# Minibinder mutations against a PaaI family thioesterase

The target is a PaaI family thioesterase from Phenylobacterium sp.

Target sequence: MSDGEDQRPEPPVGFLEAPNRGPFMLHNGPMFQNLDNPAAPRQAFFALQRHANTMGLVHGGMLSAFMDTVLAQAVQKVTLRAGVTVHLSVDYLDAARPDHWVIGEGRVTRETRDVVFAEGDAWCGDRHVARATGLFKMMRRRPLDDAVTP

Starting binder sequence: EKEFYERAKKELEEMQKAADKIEAKGKVLSPRSQKDYAFRFGIILASFSPEDFKELKKFDKALKKGKLTLKEAMKILSEFFKVVDRRLKELE

All structures and outcomes described here are a model's predictions and have not been verified by measurement.

## S30T

Binder S30, in a loop, hydrogen bonds with the backbone and side chain of target D146. Predicted binding is essentially unaffected by S30T. Threonine keeps the hydroxyl and these bonds, which probably explains the tie, and its added contact with target A147 and V148 brings no evident benefit. The starting design remains the baseline, the best design so far.

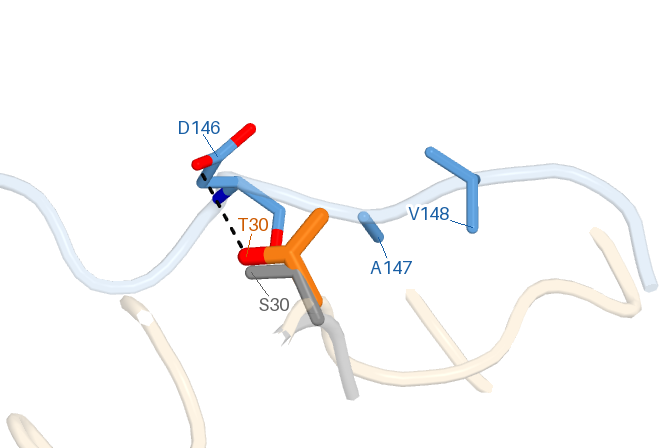
S30T beside target D146, A147 and V148, with the old side chain in gray, the new one in orange and target residues in blue. In every panel, a dashed line is a polar contact in that particular model; only those that persist from model to model count as bonds in the text.

## R7Q and K27N

In helix 1, binder R7 forms a salt bridge with target E111, bonds to the V78 backbone and rests against T79 and L80. Binder loop residue K27 lies on target A147 and V148. Consider R7Q with K27N, which tends to worsen predicted binding greatly. Q7 bonds to the target's T79 backbone and touches L80, but neutral glutamine cannot replace the salt bridge. N27 retains only target V148. Either loss could contribute, and the baseline stands.

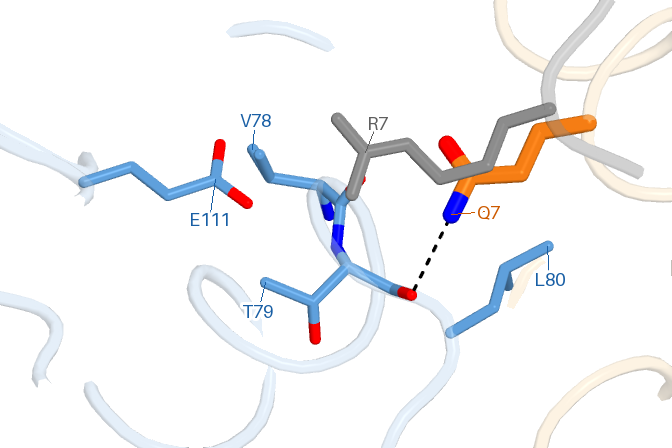
R7Q with target V78, T79, L80 and E111.

## F4W, S30D and I43V

Binder F4 in helix 1 leans on target K77 and L80, binder S30 holds target D146, and binder I43 in helix 2 covers target Q76, L80, R81 and A82. The binder bearing F4W, S30D and I43V underperforms the baseline in the model and is dropped. W4 adds a bond to the target's K77 backbone, while V43 no longer reaches target A82. D30 pairs with target R142 but trades its bonds to target D146 for a like-charge encounter, a plausible though unisolated cause.

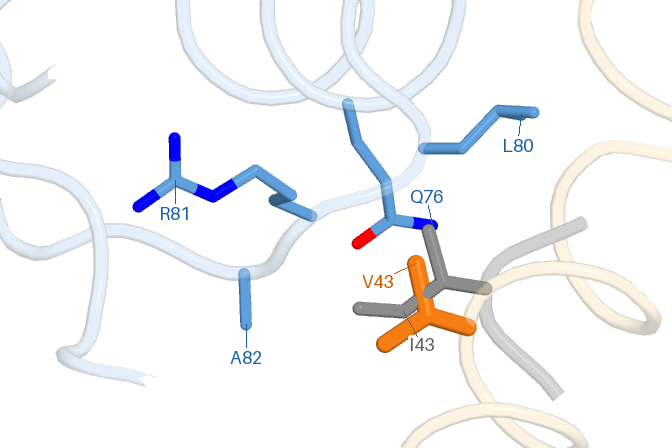
I43V with target Q76, L80, R81 and A82.

## R32S and F48L

Binder R32 in helix 2 sits near the similarly charged target R142, and binder loop residue F48 grazes target L35 and K77. Here R32S and F48L are examined together. Predicted binding is diminished, so neither is kept. Both new residues have only marginal contact. Elsewhere, binder S33 loses packing against target D146, as binder I43 does against target A82. The contacts at the mutated sites do not explain the decline.

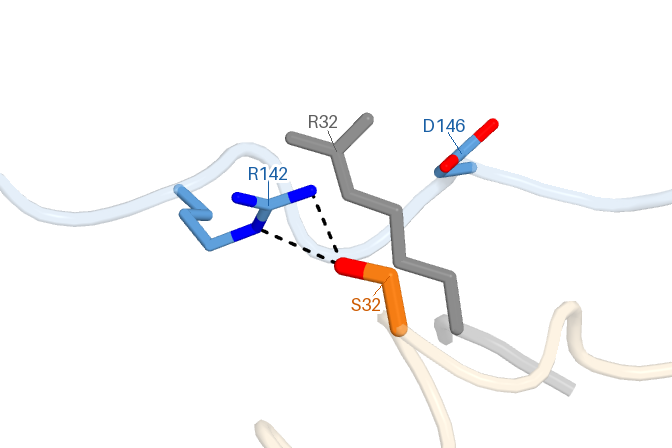
R32S with target R142 and D146.

## F4I and R32Y

Binder F4 contacts target K77 and L80, while binder R32 faces target R142. Consider F4I with R32Y, which is predicted to worsen binding sharply. Y32 lies against target R142, and I4 touches target P38 and K77 but leaves L80. The backbone-to-backbone bond between binder S30 and target D146 also disappears. Reduced hydrophobic cover and a looser loop may both matter. The baseline is retained.

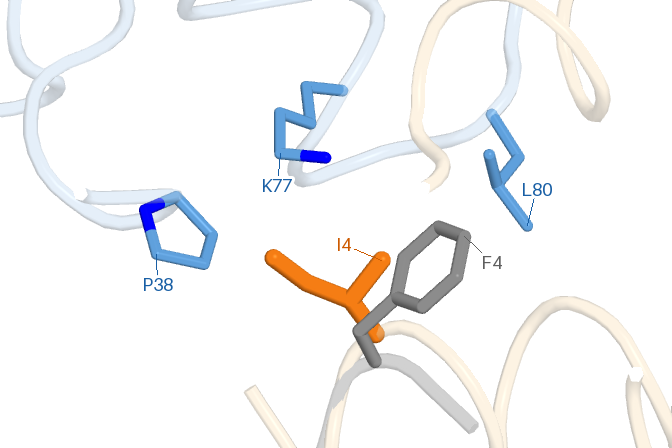
F4I with target P38, K77 and L80.

## F4D, K27Y and A46V

Binder F4 rests on target K77 and L80, binder K27 meets target A147 and V148, and binder A46 in helix 2 brushes target Q33, L35 and Q76. The mutant bearing F4D, K27Y and A46V falls far below the baseline in predicted binding and is discarded. The model cannot place it reliably, so there are no new contacts to interpret. A charge beside target L80 or crowding at binder position 46 are only conjectures.

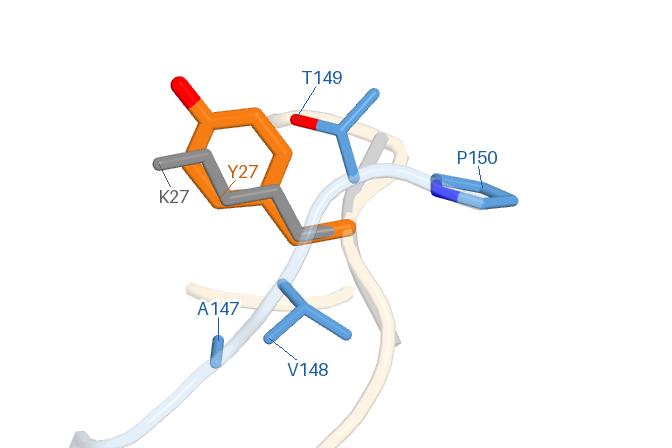
K27Y overlaid on the baseline's pose, with target A147, V148, T149 and P150.

## R32N and D36E

Binder R32 and D36, both in helix 2, face target R142, the first as a like charge and the second as a salt-bridge partner. Predicted binding is enhanced by R32N with D36E. N32 removes the like charge and only skims the target. The longer E36 keeps the salt bridge, bonds to the target's R142 backbone and extends its packing to R141 and L144. Binder S33 also gains a bond to the backbone of target P143, although binder E14 loses its salt bridge with target R141. Better reach and less repulsion may both help, and both mutations enter the baseline.

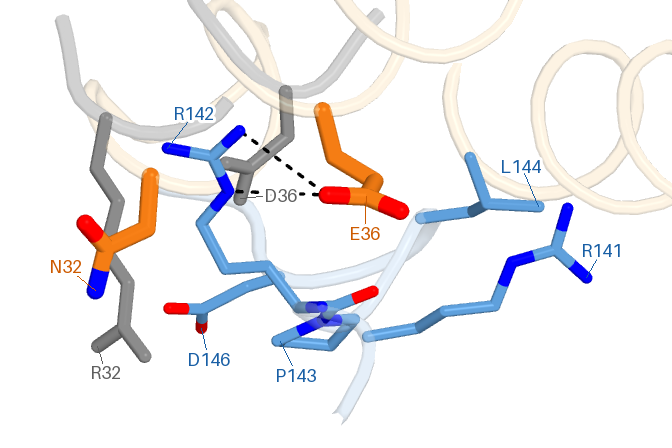
D36E and R32N with target R141, R142, P143, L144 and D146.

## E36L

Binder E36 now engages both the charge and the backbone of target R142. Consider E36L, which tends to worsen binding in the model. Leucine still touches target R142 and L144 but can form neither polar interaction, and binder S33 and R40 lose bonds to the target backbone nearby. This lone mutation suggests that the carboxylate matters beyond its bulk. The binder keeps E36.

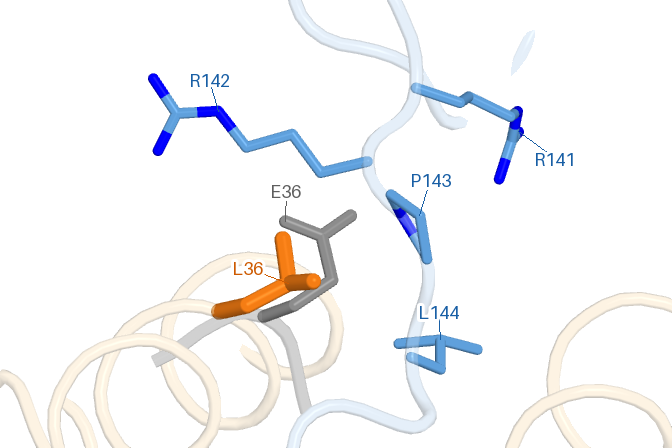
E36L with target R141, R142, P143 and L144.

## K35Q and R40I

In helix 2, binder K35 scarcely reaches target R142. Binder R40 bonds to that residue's backbone and lies along target R141 and L144. The binder bearing K35Q and R40I is predicted to underperform the baseline by a wide margin. Q35 gains a hydrogen bond to target R142, but I40 nearly loses touch with the target. Arginine's reach and bonding probably outweigh its repulsion from target R141. Neither mutation is kept.

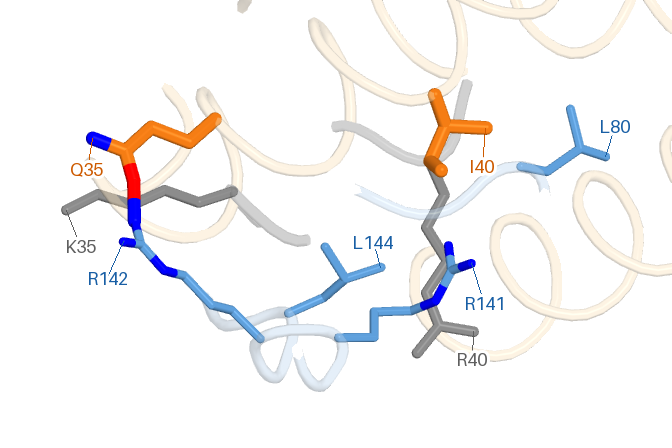
R40I and K35Q with target L80, R141, R142 and L144.

## S33V and E36D

Binder S33 in helix 2 bonds to the backbone of target P143 and D146, and binder E36 spans target R141, R142 and L144. Here S33V is examined with E36D. Computed binding is diminished, leaving the baseline unchanged. V33 keeps its packing without the hydrogen bonds, while D36 keeps only the salt bridge to target R142. The shorter acid plausibly costs useful reach, though valine's share cannot be separated.

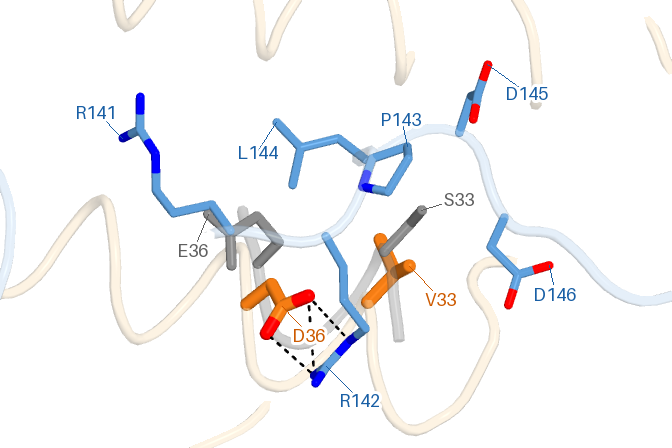
S33V and E36D with the target stretch from R141 to D146.

## P50N

Binder P50 in helix 3 sits against target L16. Consider P50N, which tends to improve predicted binding. Asparagine preserves that contact and bonds to the backbone of target G14 and L35, while its own backbone bonds to target D36. Binder F53 and K54 also settle onto target L16. Proline has neither a polar side chain nor a backbone NH, so the gain likely comes from satisfying polar groups in these target loops. P50N joins the baseline.

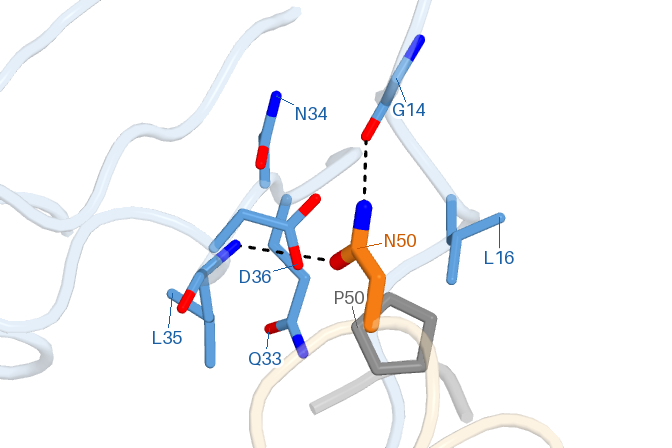
P50N with target G14, L16, Q33, N34, L35 and D36.

## F4E, A46N and S49E

Binder F4 covers target K77 and L80, and binder A46 now touches target P19 and bonds through its backbone to target Q33. Binder loop residue S49 grazes target L35, D36 and K77. The mutant bearing F4E, A46N and S49E greatly underperforms the baseline in the model and is set aside. E4 forms a salt bridge with target K77 but abandons L80, N46 loses the bond to target Q33, and E49 meets target L16 and L35. The new contacts apparently cannot offset the lost ones.

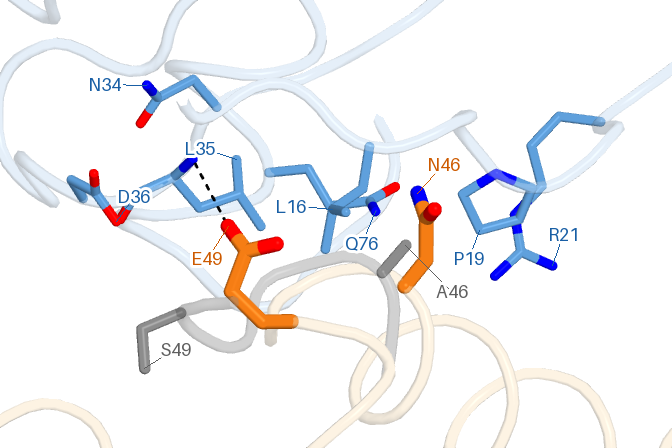
A46N and S49E with target L16, P19, L35, D36 and Q76.

## E11Q, I44L and N50E

Binder E11 in helix 1 pairs with target R141 and touches L80, which binder I44 in helix 2 only brushes. Binder N50 bonds to target G14, L35 and D36. Predicted binding is strongly diminished by E11Q, I44L and N50E together. Q11 exchanges its salt bridge for bonds to the backbone of target T79 and L80, and L44 rests on target L80. E50 retains only target L16, probably because its carboxylate cannot donate hydrogen bonds. That loss and the missing salt bridge are both suspects. The baseline stands.

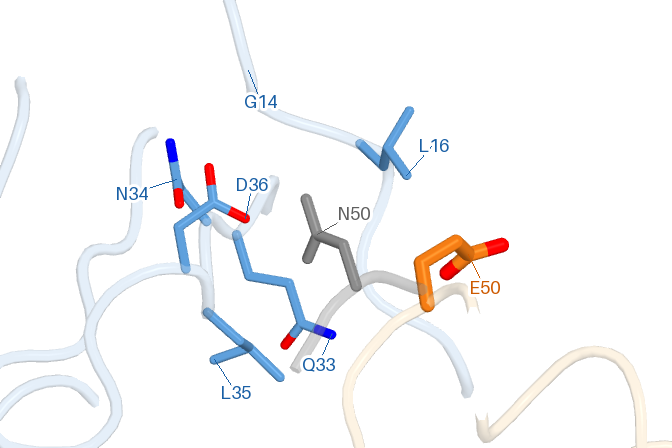
N50E with target G14, L16, Q33, N34, L35 and D36.

## R7I, K21N and S47G

Binder R7 engages target E111 and V78 through L80. Binder K21, also in helix 1, pairs with target D145, and binder S47 in helix 2 touches and bonds to target K77. Consider R7I, K21N and S47G, which together tend to worsen modelled binding. I7 keeps only target L80, N21 has no lasting contact, and G47 holds target K77 by its backbone alone. The lost salt bridges are a likely cause, and none of the mutations is kept.

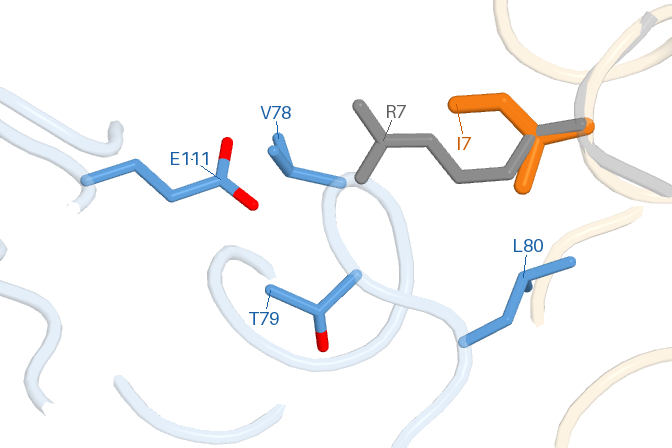
R7I with target V78, T79, L80 and E111.

## S33A, A46G and S47V

Binder S33 bonds to target P143 and D146, binder A46 contacts target P19 and Q33, and binder S47 meets target K77. The binder bearing S33A, A46G and S47V outperforms the baseline in predicted binding. V47 keeps the backbone bond to target K77 and extends its packing to Q76, while G46 keeps the bond to target Q33. A33 simply rests on target D146, suggesting that the serine's bonds are dispensable. Valine may suit the aliphatic stems of target Q76 and K77, but its effect is not isolated. All three mutations carry forward.

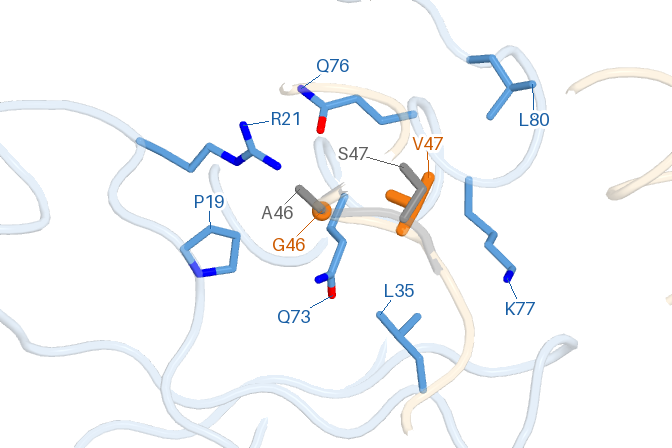
S47V and A46G with target P19, L35, Q73, Q76 and K77.

## I43M and N50Y

Binder I43 fits against target Q76, L80 and R81, and binder N50 bonds to target G14, N34, L35 and D36. Here I43M is examined with N50Y. Predicted binding is greatly diminished, and the baseline is retained. M43 loses target Q76, and Y50 touches only target L16. Tyrosine is probably too bulky to reproduce asparagine's hydrogen bonding, and methionine may also fit less snugly than isoleucine.

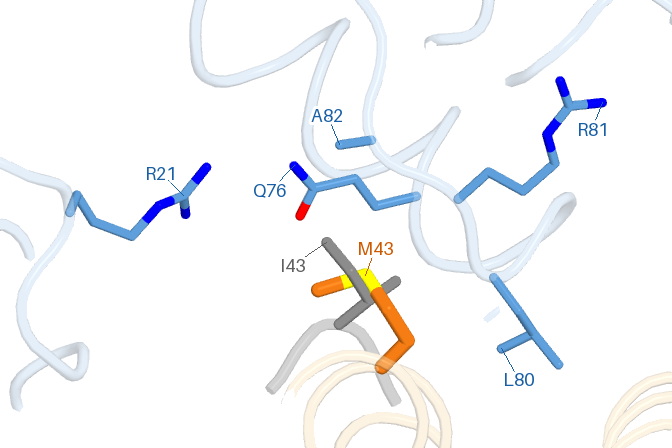
I43M with target R21, Q76, L80, R81 and A82.

## K64A

Binder K64 in helix 3 makes glancing contact with target N20. Consider K64A, which tends to leave predicted binding alone. A64 is just as peripheral, which likely explains the tie, and a new backbone bond from binder G46 to target Q73 makes no evident difference. The mutation is not adopted.

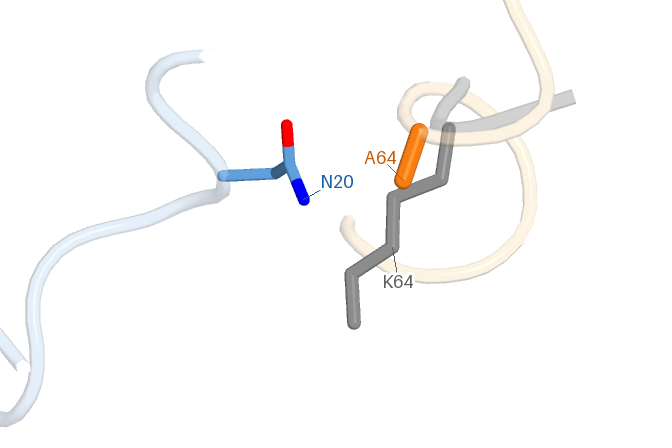
K64A with target N20.

## The resulting design

The best design overall carries R32N, S33A, D36E, A46G, S47V and P50N. It is predicted to bind far better than the starting design, and its interface is modelled with confidence.

Final binder sequence: EKEFYERAKKELEEMQKAADKIEAKGKVLSPNAQKEYAFRFGIILGVFSNEDFKELKKFDKALKKGKLTLKEAMKILSEFFKVVDRRLKELE

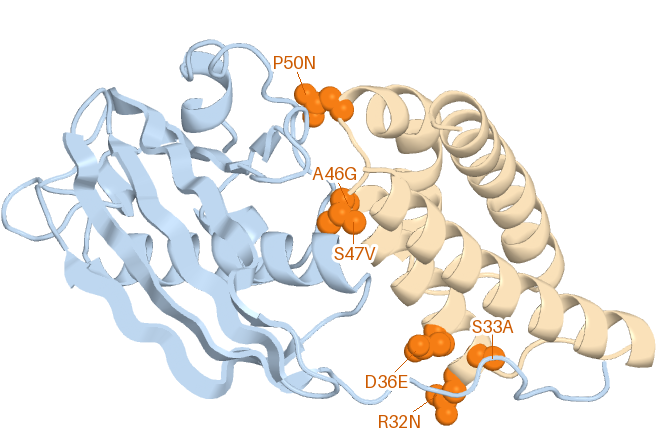
The whole final complex, with the target in pale blue, the binder in pale orange and side chains that differ from the start as orange spheres.

## What this target wants from a binder

Along the target's tail, R141 to P150, the predictions favor glutamate at binder position 36 over leucine and probably aspartate, alongside a neutral N32. They also favor keeping binder E11 and R40, and a small hydroxyl side chain at binder position 30 to bond with target D146.

Around target Q76 to L80, they favor hydrophobic cover from binder F4, I43 and V47, with binder R7 reaching target E111. At target G14 and N34 to D36, they favor a compact hydrogen-bond donor, binder N50, the only gain traced to a single mutation. Small residues suit binder positions 33 and 46, and position 64 tolerates alanine.

The binder changes to avoid are less certain because most occur in combination. The predictions disfavor losing the arginines at 7 and 40, removing the aromatic ring at 4, enlarging 46, placing an acid at 30, and putting glutamate or tyrosine at 50.